The starting design was a 113-residue nanobody modelled against a mostly helical patch on a Gp49 family protein from Bilophila.

The target sequence, which may be one domain of that protein: MSDLKTYIGVKRIQAEPQERNGKPGYRVIYGPDGYESWSPKDVFEAAYLPISRPDRLMVDDINDFINASDVHVEKRGEKSTLVEIEFPTGWKDYEVSSCVDPANYDEELGKQYALANIASRLWKTLGFVLQWADHGLKTT

The starting nanobody: EVQLVESGGGVVQPGGSLRLSCVASRITDPLFVGAWYRQTPGNQRDWLATIFFTGSTHYADSVKGRFTVSRDNAKNTVYLQMNSLRPEDTALYYCRDVKGDYWGQGTLVTVSS

The two are predicted to dock like this:
Amino acid sequence: MSDLKTYIGVKRIQAEPQERNGKPGYRVIYGPDGYESWSPKDVFEAAYLPISRPDRLMVDDINDFINASDVHVEKRGEKSTLVEIEFPTGWKDYEVSSCVDPANYDEELGKQYALANIASRLWKTLGFVLQWADHGLKTT
Amino acid sequence: EVQLVESGGGVVQPGGSLRLSCVASRITDPLFVGAWYRQTPGNQRDWLATIFFTGSTHYADSVKGRFTVSRDNAKNTVYLQMNSLRPEDTALYYCRDVKGDYWGQGTLVTVSS
């Protein structure tokens, strides 16, 4: 009888583009012990996104993540902008921005306010992931 | 608590230029929405420009083409480049973090010959 249990983990790696046997890919360096591997480009890019600093998120990292996402914008009623975003992971988030006076409705402005709120949540979420990837879990 | 400090105000002749800066400190969310306003005595603060962390910018018609808002995300700083200044641009200029509703203390711009 199997005693398999399900685990998840995250990791931060360093990598550089490297061709191998005529195929595009990445040379990948794991952890502090420097274990090295090679990953095909499509496999690597499905699992890893770059961050601009090794130990912290920057605003540009959030911009890059949003720019890699599918954003849909829709007017709702006379004065509201609904934004649906699908992140590269397939996870979706939603935000609505409304003006007070319908005569002042501006879809692009509403989109930007909604994205600012989504981005603030993404900052916290990716910060959590980076902390885990960088420091692991506390033991004992 | 977010703290905003404007600088770069001064006296300039009509047609001149000034660059205002707004430095945000003690922020926990660097994705703030930055805006510039101005106020003359006895009047409401007038909105001038807004900039989002994405670089998207929006302007009041009265300054469009003459003023440019920009930001340096690494320094948590928002700028207002004011060109072709006119006497009616004389005002106290304020920076605002729109999402948190924080204001700076203002920097004075005087345009006179």

Residues are numbered sequentially along each chain, not by an antibody scheme. Every structure described here, like every gain, loss or tie, was computed rather than measured.

All three binding loops reached the target. In CDR1, P30 and L31 lay against the target's V59 and W123. In CDR2, F52 rested on target L109, Q112 and Y113, while F53 sat among V59, N63, I66, A116 and A119. In CDR3, V98 touched the target's Y113 and K99 formed hydrogen bonds near its S120. This was the first working design, and each step changed the nanobody that led at the time.

The first step was G to R at position 100, in CDR3, where the glycine had no consistent contact with the target. Predicted affinity stayed about level, and the change was set aside. The arginine found no lasting partner either, which probably explains why so large a substitution mattered so little.

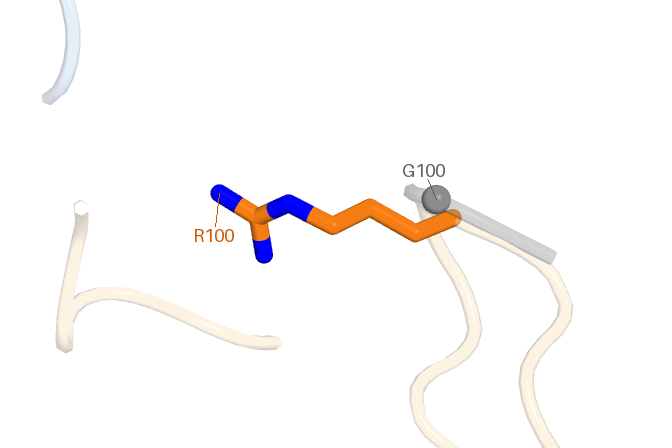
G to R at position 100, with the old residue gray and the new one orange; target residues are blue in close-ups, but none is near enough to appear here. Each close-up shows one of several predicted models, with close polar atoms joined by dashes; a bond that most other predictions lack is treated as absent in the text.

The second step tried F to R at position 52, replacing the ring that lay on the target's L109, Q112 and Y113. Predicted affinity fell sharply. The variant could not be placed reliably on the target, so there were no new contacts to read. A flexible, charged side chain is probably a poor cover for leucine and tyrosine, since burying a charge means stripping away its water.

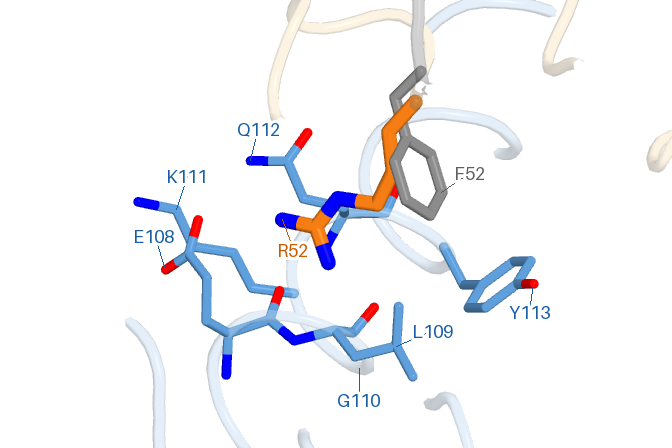
F to R at position 52, overlaid on the earlier pose beside target L109, Q112 and Y113.

The third step paired T to F at position 28 with F to H at position 52. T28 had only grazed target W123, while F52 had its place on L109, Q112 and Y113. This variant was predicted to bind far more weakly, and its position on the target was uncertain. Histidine keeps a ring but is smaller and more polar, which may suit that surface badly, though the change at 28 could have contributed.

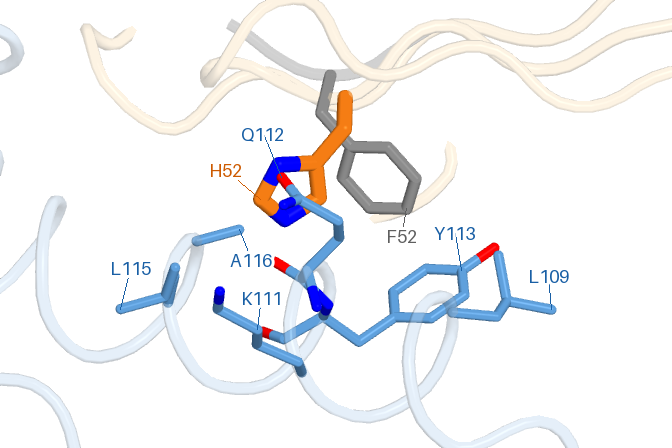
F to H at position 52, overlaid on the earlier pose near target L109, Q112, Y113 and A116.

Next came F to W at position 52 and S to G at position 56. Both old residues touched target Q112, with F52 also covering L109 and Y113. The predicted effect was negative. Tryptophan reached the same partners as phenylalanine, but glycine hardly met Q112, and binder V33, F53 and H58 each let go of a neighbour. Either added bulk at 52 or the missing side chain at 56 could have disturbed the fit.

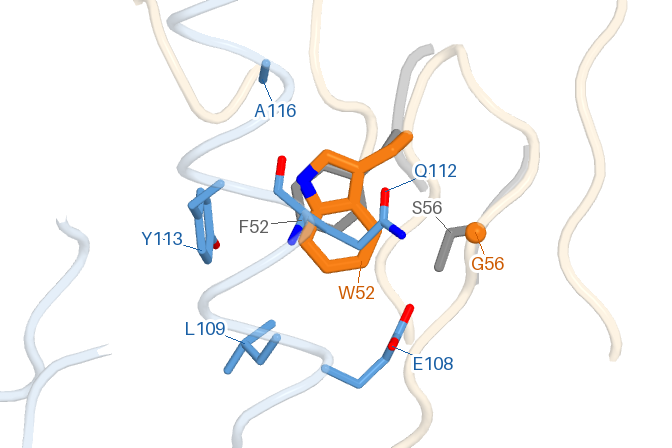
F to W at position 52 and S to G at position 56, with target E108, L109, Q112 and Y113.

The fifth step combined P to I at position 30 with F to I at position 52. The proline had leaned on target V59 and W123, the phenylalanine on L109, Q112 and Y113. Together the changes were predicted to be harmless, but brought no gain and were not kept. I30 retained proline's partners, and I52 held Q112 and Y113 without reaching L109. CDR1 also rearranged its contacts: binder F32 met target A119, S120 and W123 as D29 and L31 gave up ground. Position 52 apparently could manage with a nonaromatic hydrophobic residue, at least in this company.

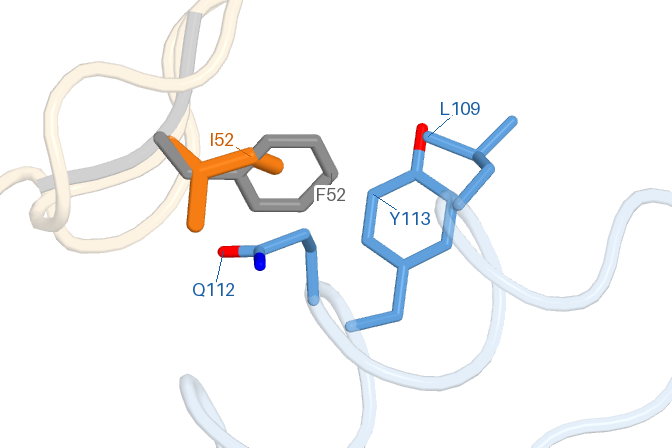
F to I at position 52, with target L109, Q112 and Y113.

The sixth step took S to G at position 56 alone, removing the side chain that rested on target Q112. Predicted affinity fell. Glycine made only glancing contact there, binder V33 left target Y113, and binder K99 lost its hydrogen bond to the A116 backbone. Lost packing or a floppier loop could be responsible, and this change may account for the fourth step's result too.

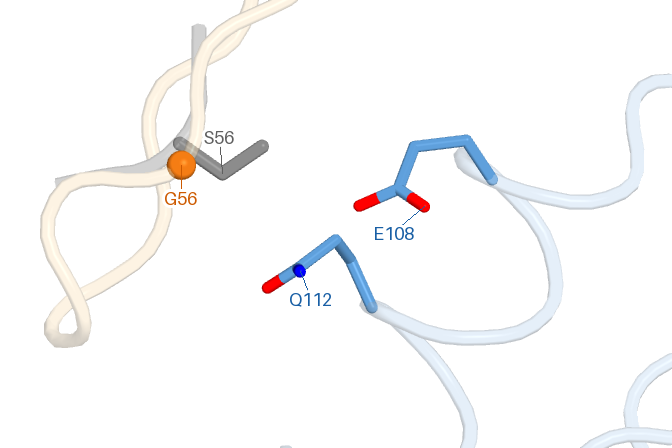
S to G at position 56, with target E108 and Q112.

The seventh step made two changes in CDR3, V to P at position 98 and G to R at position 100. The valine had touched target Y113, and the glycine had no regular partner. The pair was predicted to bind more tightly and became the working design. P98 stayed on Y113, R100 brushed target S120, and binder D29 gained contact with W123. Since the arginine alone had made little difference, the proline probably mattered, by itself or together with R100. Proline restricts the backbone and may have held the loop in a useful shape.

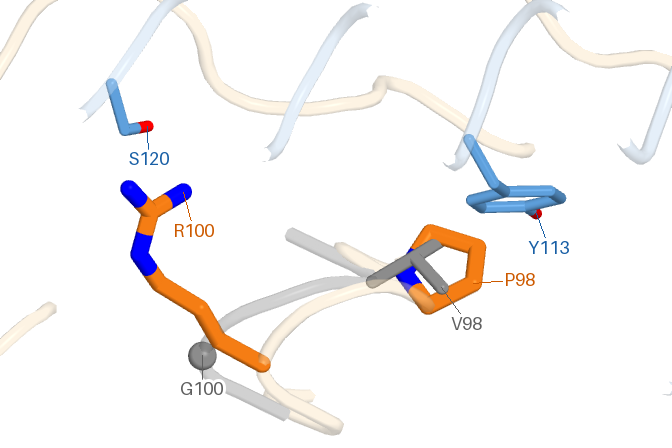
V to P at position 98 and G to R at position 100, with target Y113 and S120.

The eighth step was G to A at position 34, a CDR1 residue with no persistent target contact. It was predicted to be harmful and was dropped. The alanine did not engage the target either, so the contacts offer no explanation. Perhaps the extra methyl group crowded the nanobody's own structure.

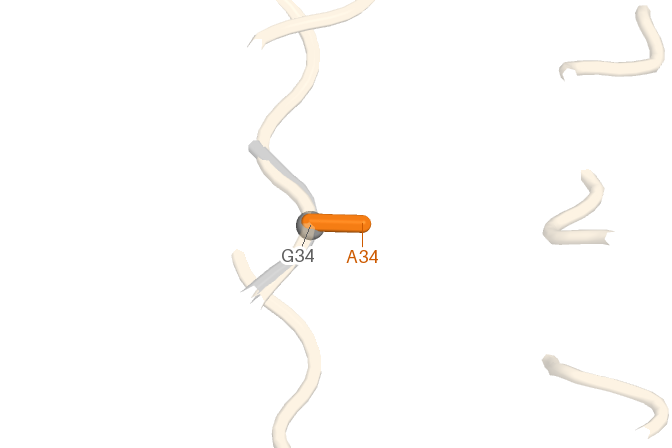
G to A at position 34, with no target residue close enough to draw.

In the ninth step, H to I at position 58 replaced a residue lying against target E108 and L109. The variant was predicted to bind worse than the working design. Isoleucine kept L109 but lost E108, suggesting that a purely hydrocarbon side chain was a poorer neighbour for glutamate than polar histidine had been.

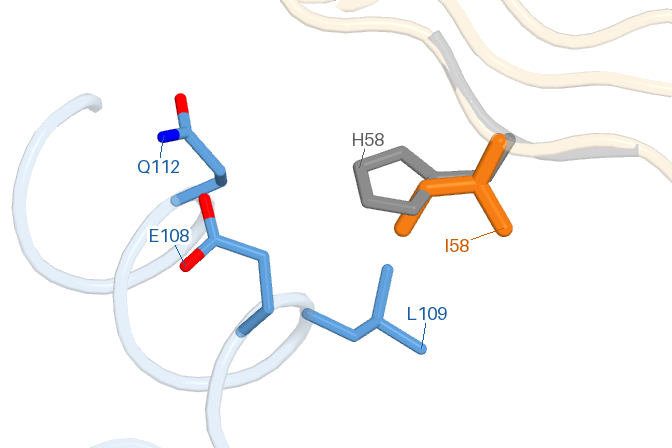
H to I at position 58, with target E108, L109 and Q112.

The tenth step joined L to Y at position 31 with F to L at position 53. L31 had touched target V59, A119 and W123. F53 had touched V59, N63, I66, A116 and A119, with a backbone hydrogen bond to N63. Predicted affinity hardly moved, so the working design stood. Y31 only skimmed V59, while L53 kept the backbone bond and lay on N63 and A116. Binder F32 again met target A119, S120 and W123, possibly making up for the packing that was lost.

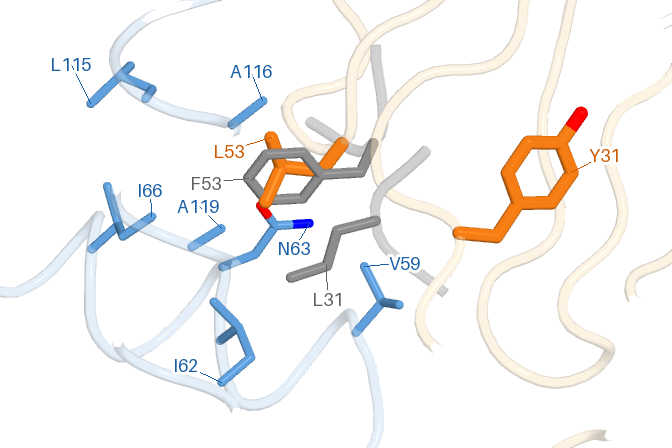
L to Y at position 31 and F to L at position 53, with target V59, N63, I66, A116 and A119.

The eleventh step introduced T to W at position 28 and F to W at position 52. The threonine sat at the fringe of target W123, and the phenylalanine on L109, Q112 and Y113. Predicted affinity went down. Neither tryptophan found a new partner, while binder D29 came off W123 and V33 off Y113. The larger rings may have displaced their neighbours, though tryptophan at 52 was never tested alone.

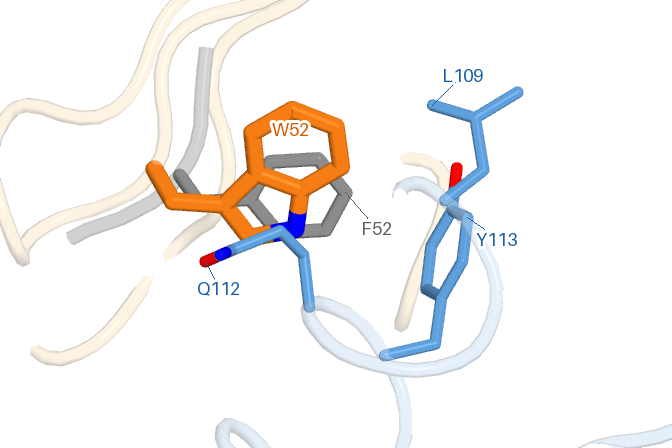
F to W at position 52, with target L109, Q112 and Y113.

The twelfth step made P to L at position 30 and F to Y at position 53. P30 had rested on target V59 and W123, and F53 in the largely hydrophobic patch around V59, I66 and A116. The predicted effect was strongly negative. L30 kept proline's partners, but Y53 lost I66 and N63, including the backbone hydrogen bond. Binder T54 and S56 parted from target Q112, while W47 and T50 picked up L109 and Y113. A poorly accommodated tyrosine hydroxyl might have shifted CDR2, although the two changes cannot be separated.

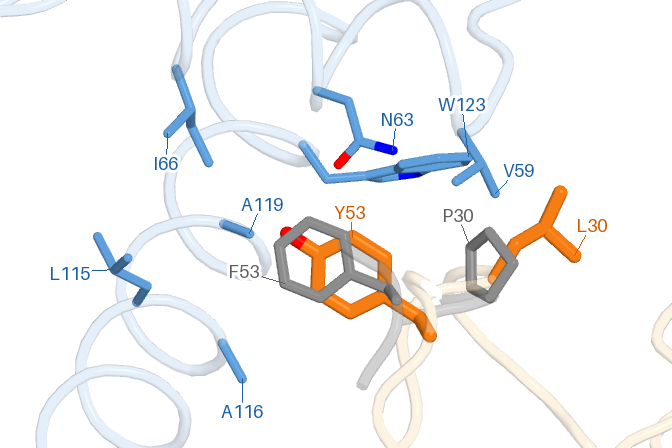
P to L at position 30 and F to Y at position 53, with target V59, N63, I66, A116 and W123.

The thirteenth step tried T to Y at position 54 and H to Y at position 58. T54 had been hydrogen bonded to target Q112, and H58 had touched E108 and L109. This design was predicted to bind more weakly. Locally it looked richer: Y54 kept the Q112 bond and reached N63, and Y58 added a bond to E108 and contact with Q112. However, binder F53 lost its backbone bond to N63, and K99 lost its hold on A116. The new contacts seem to have cost more elsewhere than they contributed.

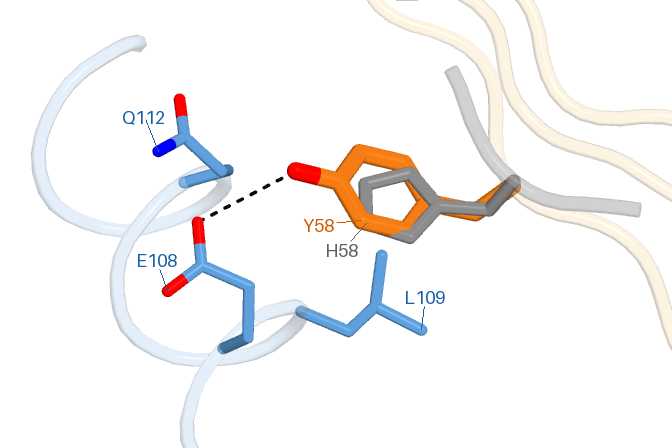
H to Y at position 58, with target E108, L109 and Q112.

The fourteenth step combined F to L at position 53 with K to M at position 99. F53 had occupied the patch around target V59, N63 and A116, while K99 had touched A116 and N117 and bonded to S120 and the A116 backbone. Predicted affinity rose, and both changes entered the working design. L53 lay on N63 and A116 with its backbone bond intact. M99 stayed on A116 and N117 without lysine's hydrogen bonds. In CDR1, T28 gained a backbone bond to target W123 and F32 met A119 and S120, as D29 and L31 lost contacts. Methionine may be easier to bury beside alanine than a charged lysine is, but neither change was tried alone.

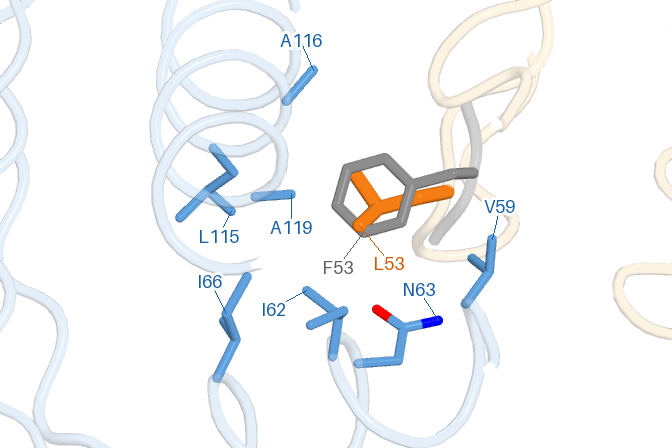
F to L at position 53, with target V59, N63, I66, A116 and A119.

The fifteenth step was S to Y at position 56, where serine had touched target Q112. The change was predicted to be helpful and was carried forward. Tyrosine kept Q112 and extended to E108. Its broad ring probably covered more of these long polar side chains, an interpretation that also fits the predicted loss when glycine took this position.

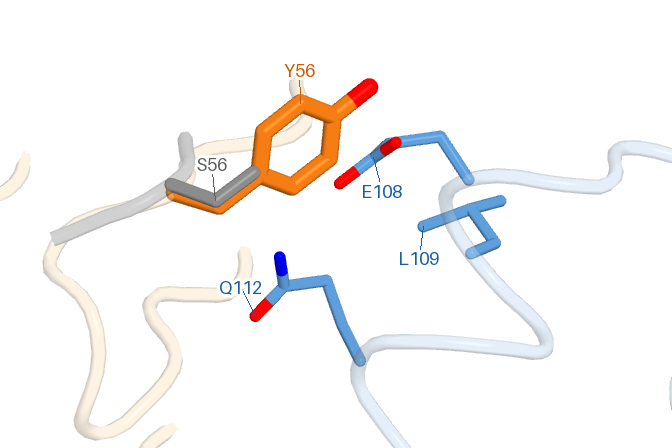
S to Y at position 56, with target E108, L109 and Q112.

The sixteenth step paired I to D at position 27 with L to R at position 53. I27 had just brushed target W123, and L53 by then lay on V59 and N63. The variant was predicted to bind far worse, with no dependable placement on the target, and was discarded. Both changes swapped a hydrophobic residue for a charged one. Arginine beside V59 seems the likelier problem, but aspartate could also have unsettled CDR1.

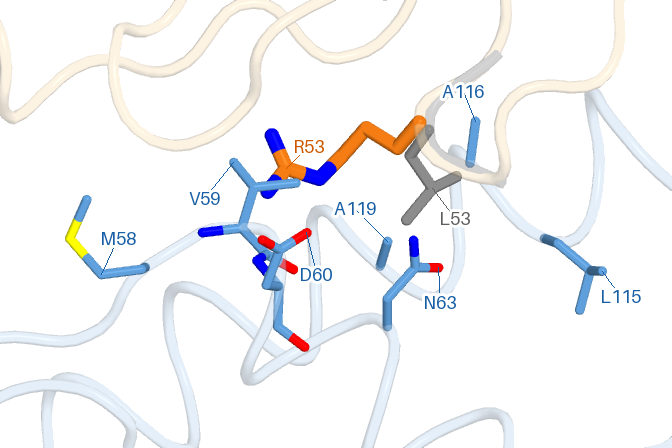
L to R at position 53, overlaid on the earlier pose near target V59, D60, N63 and A116.

The best design overall was the one from the fifteenth step, predicted to bind far better than the start. It carried F to L at position 53, S to Y at position 56, V to P at position 98, K to M at position 99 and G to R at position 100.

Its sequence: EVQLVESGGGVVQPGGSLRLSCVASRITDPLFVGAWYRQTPGNQRDWLATIFLTGYTHYADSVKGRFTVSRDNAKNTVYLQMNSLRPEDTALYYCRDPMRDYWGQGTLVTVSS

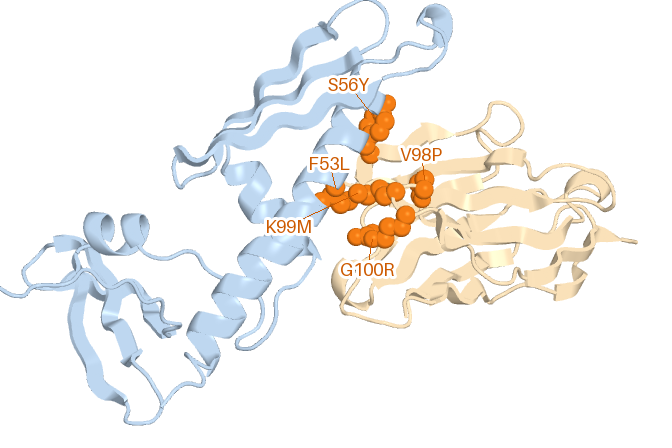
The final complex, with the target pale blue, the binder pale orange and the side chains that differ from the start as orange spheres.

Against this target, the predictions favored hydrophobic packing supported by a few hydrogen bonds. Binder P30 and F32 covered the region around target W123, F52 lay on L109, Q112 and Y113, L53 on V59 and N63, and M99 on A116 and N117. Hydrogen bonds ran from the binder's T28 backbone to W123, from T54 to Q112, and from framework N73 to D60.

The preferred side chains were nonpolar and of moderate size at 52 and 53, with phenylalanine at the first and leucine or phenylalanine at the second. Near target E108, the predictions favored tyrosine at 56 and histidine at 58. In CDR3 they favored proline at 98 and methionine at 99, each tested only alongside another change. They argued against charge at 52, glycine at 56, isoleucine at 58 and alanine at 34. Less directly, the paired changes warned against polar or charged groups at 53, and against large rings that crowd out contacts elsewhere in the interface.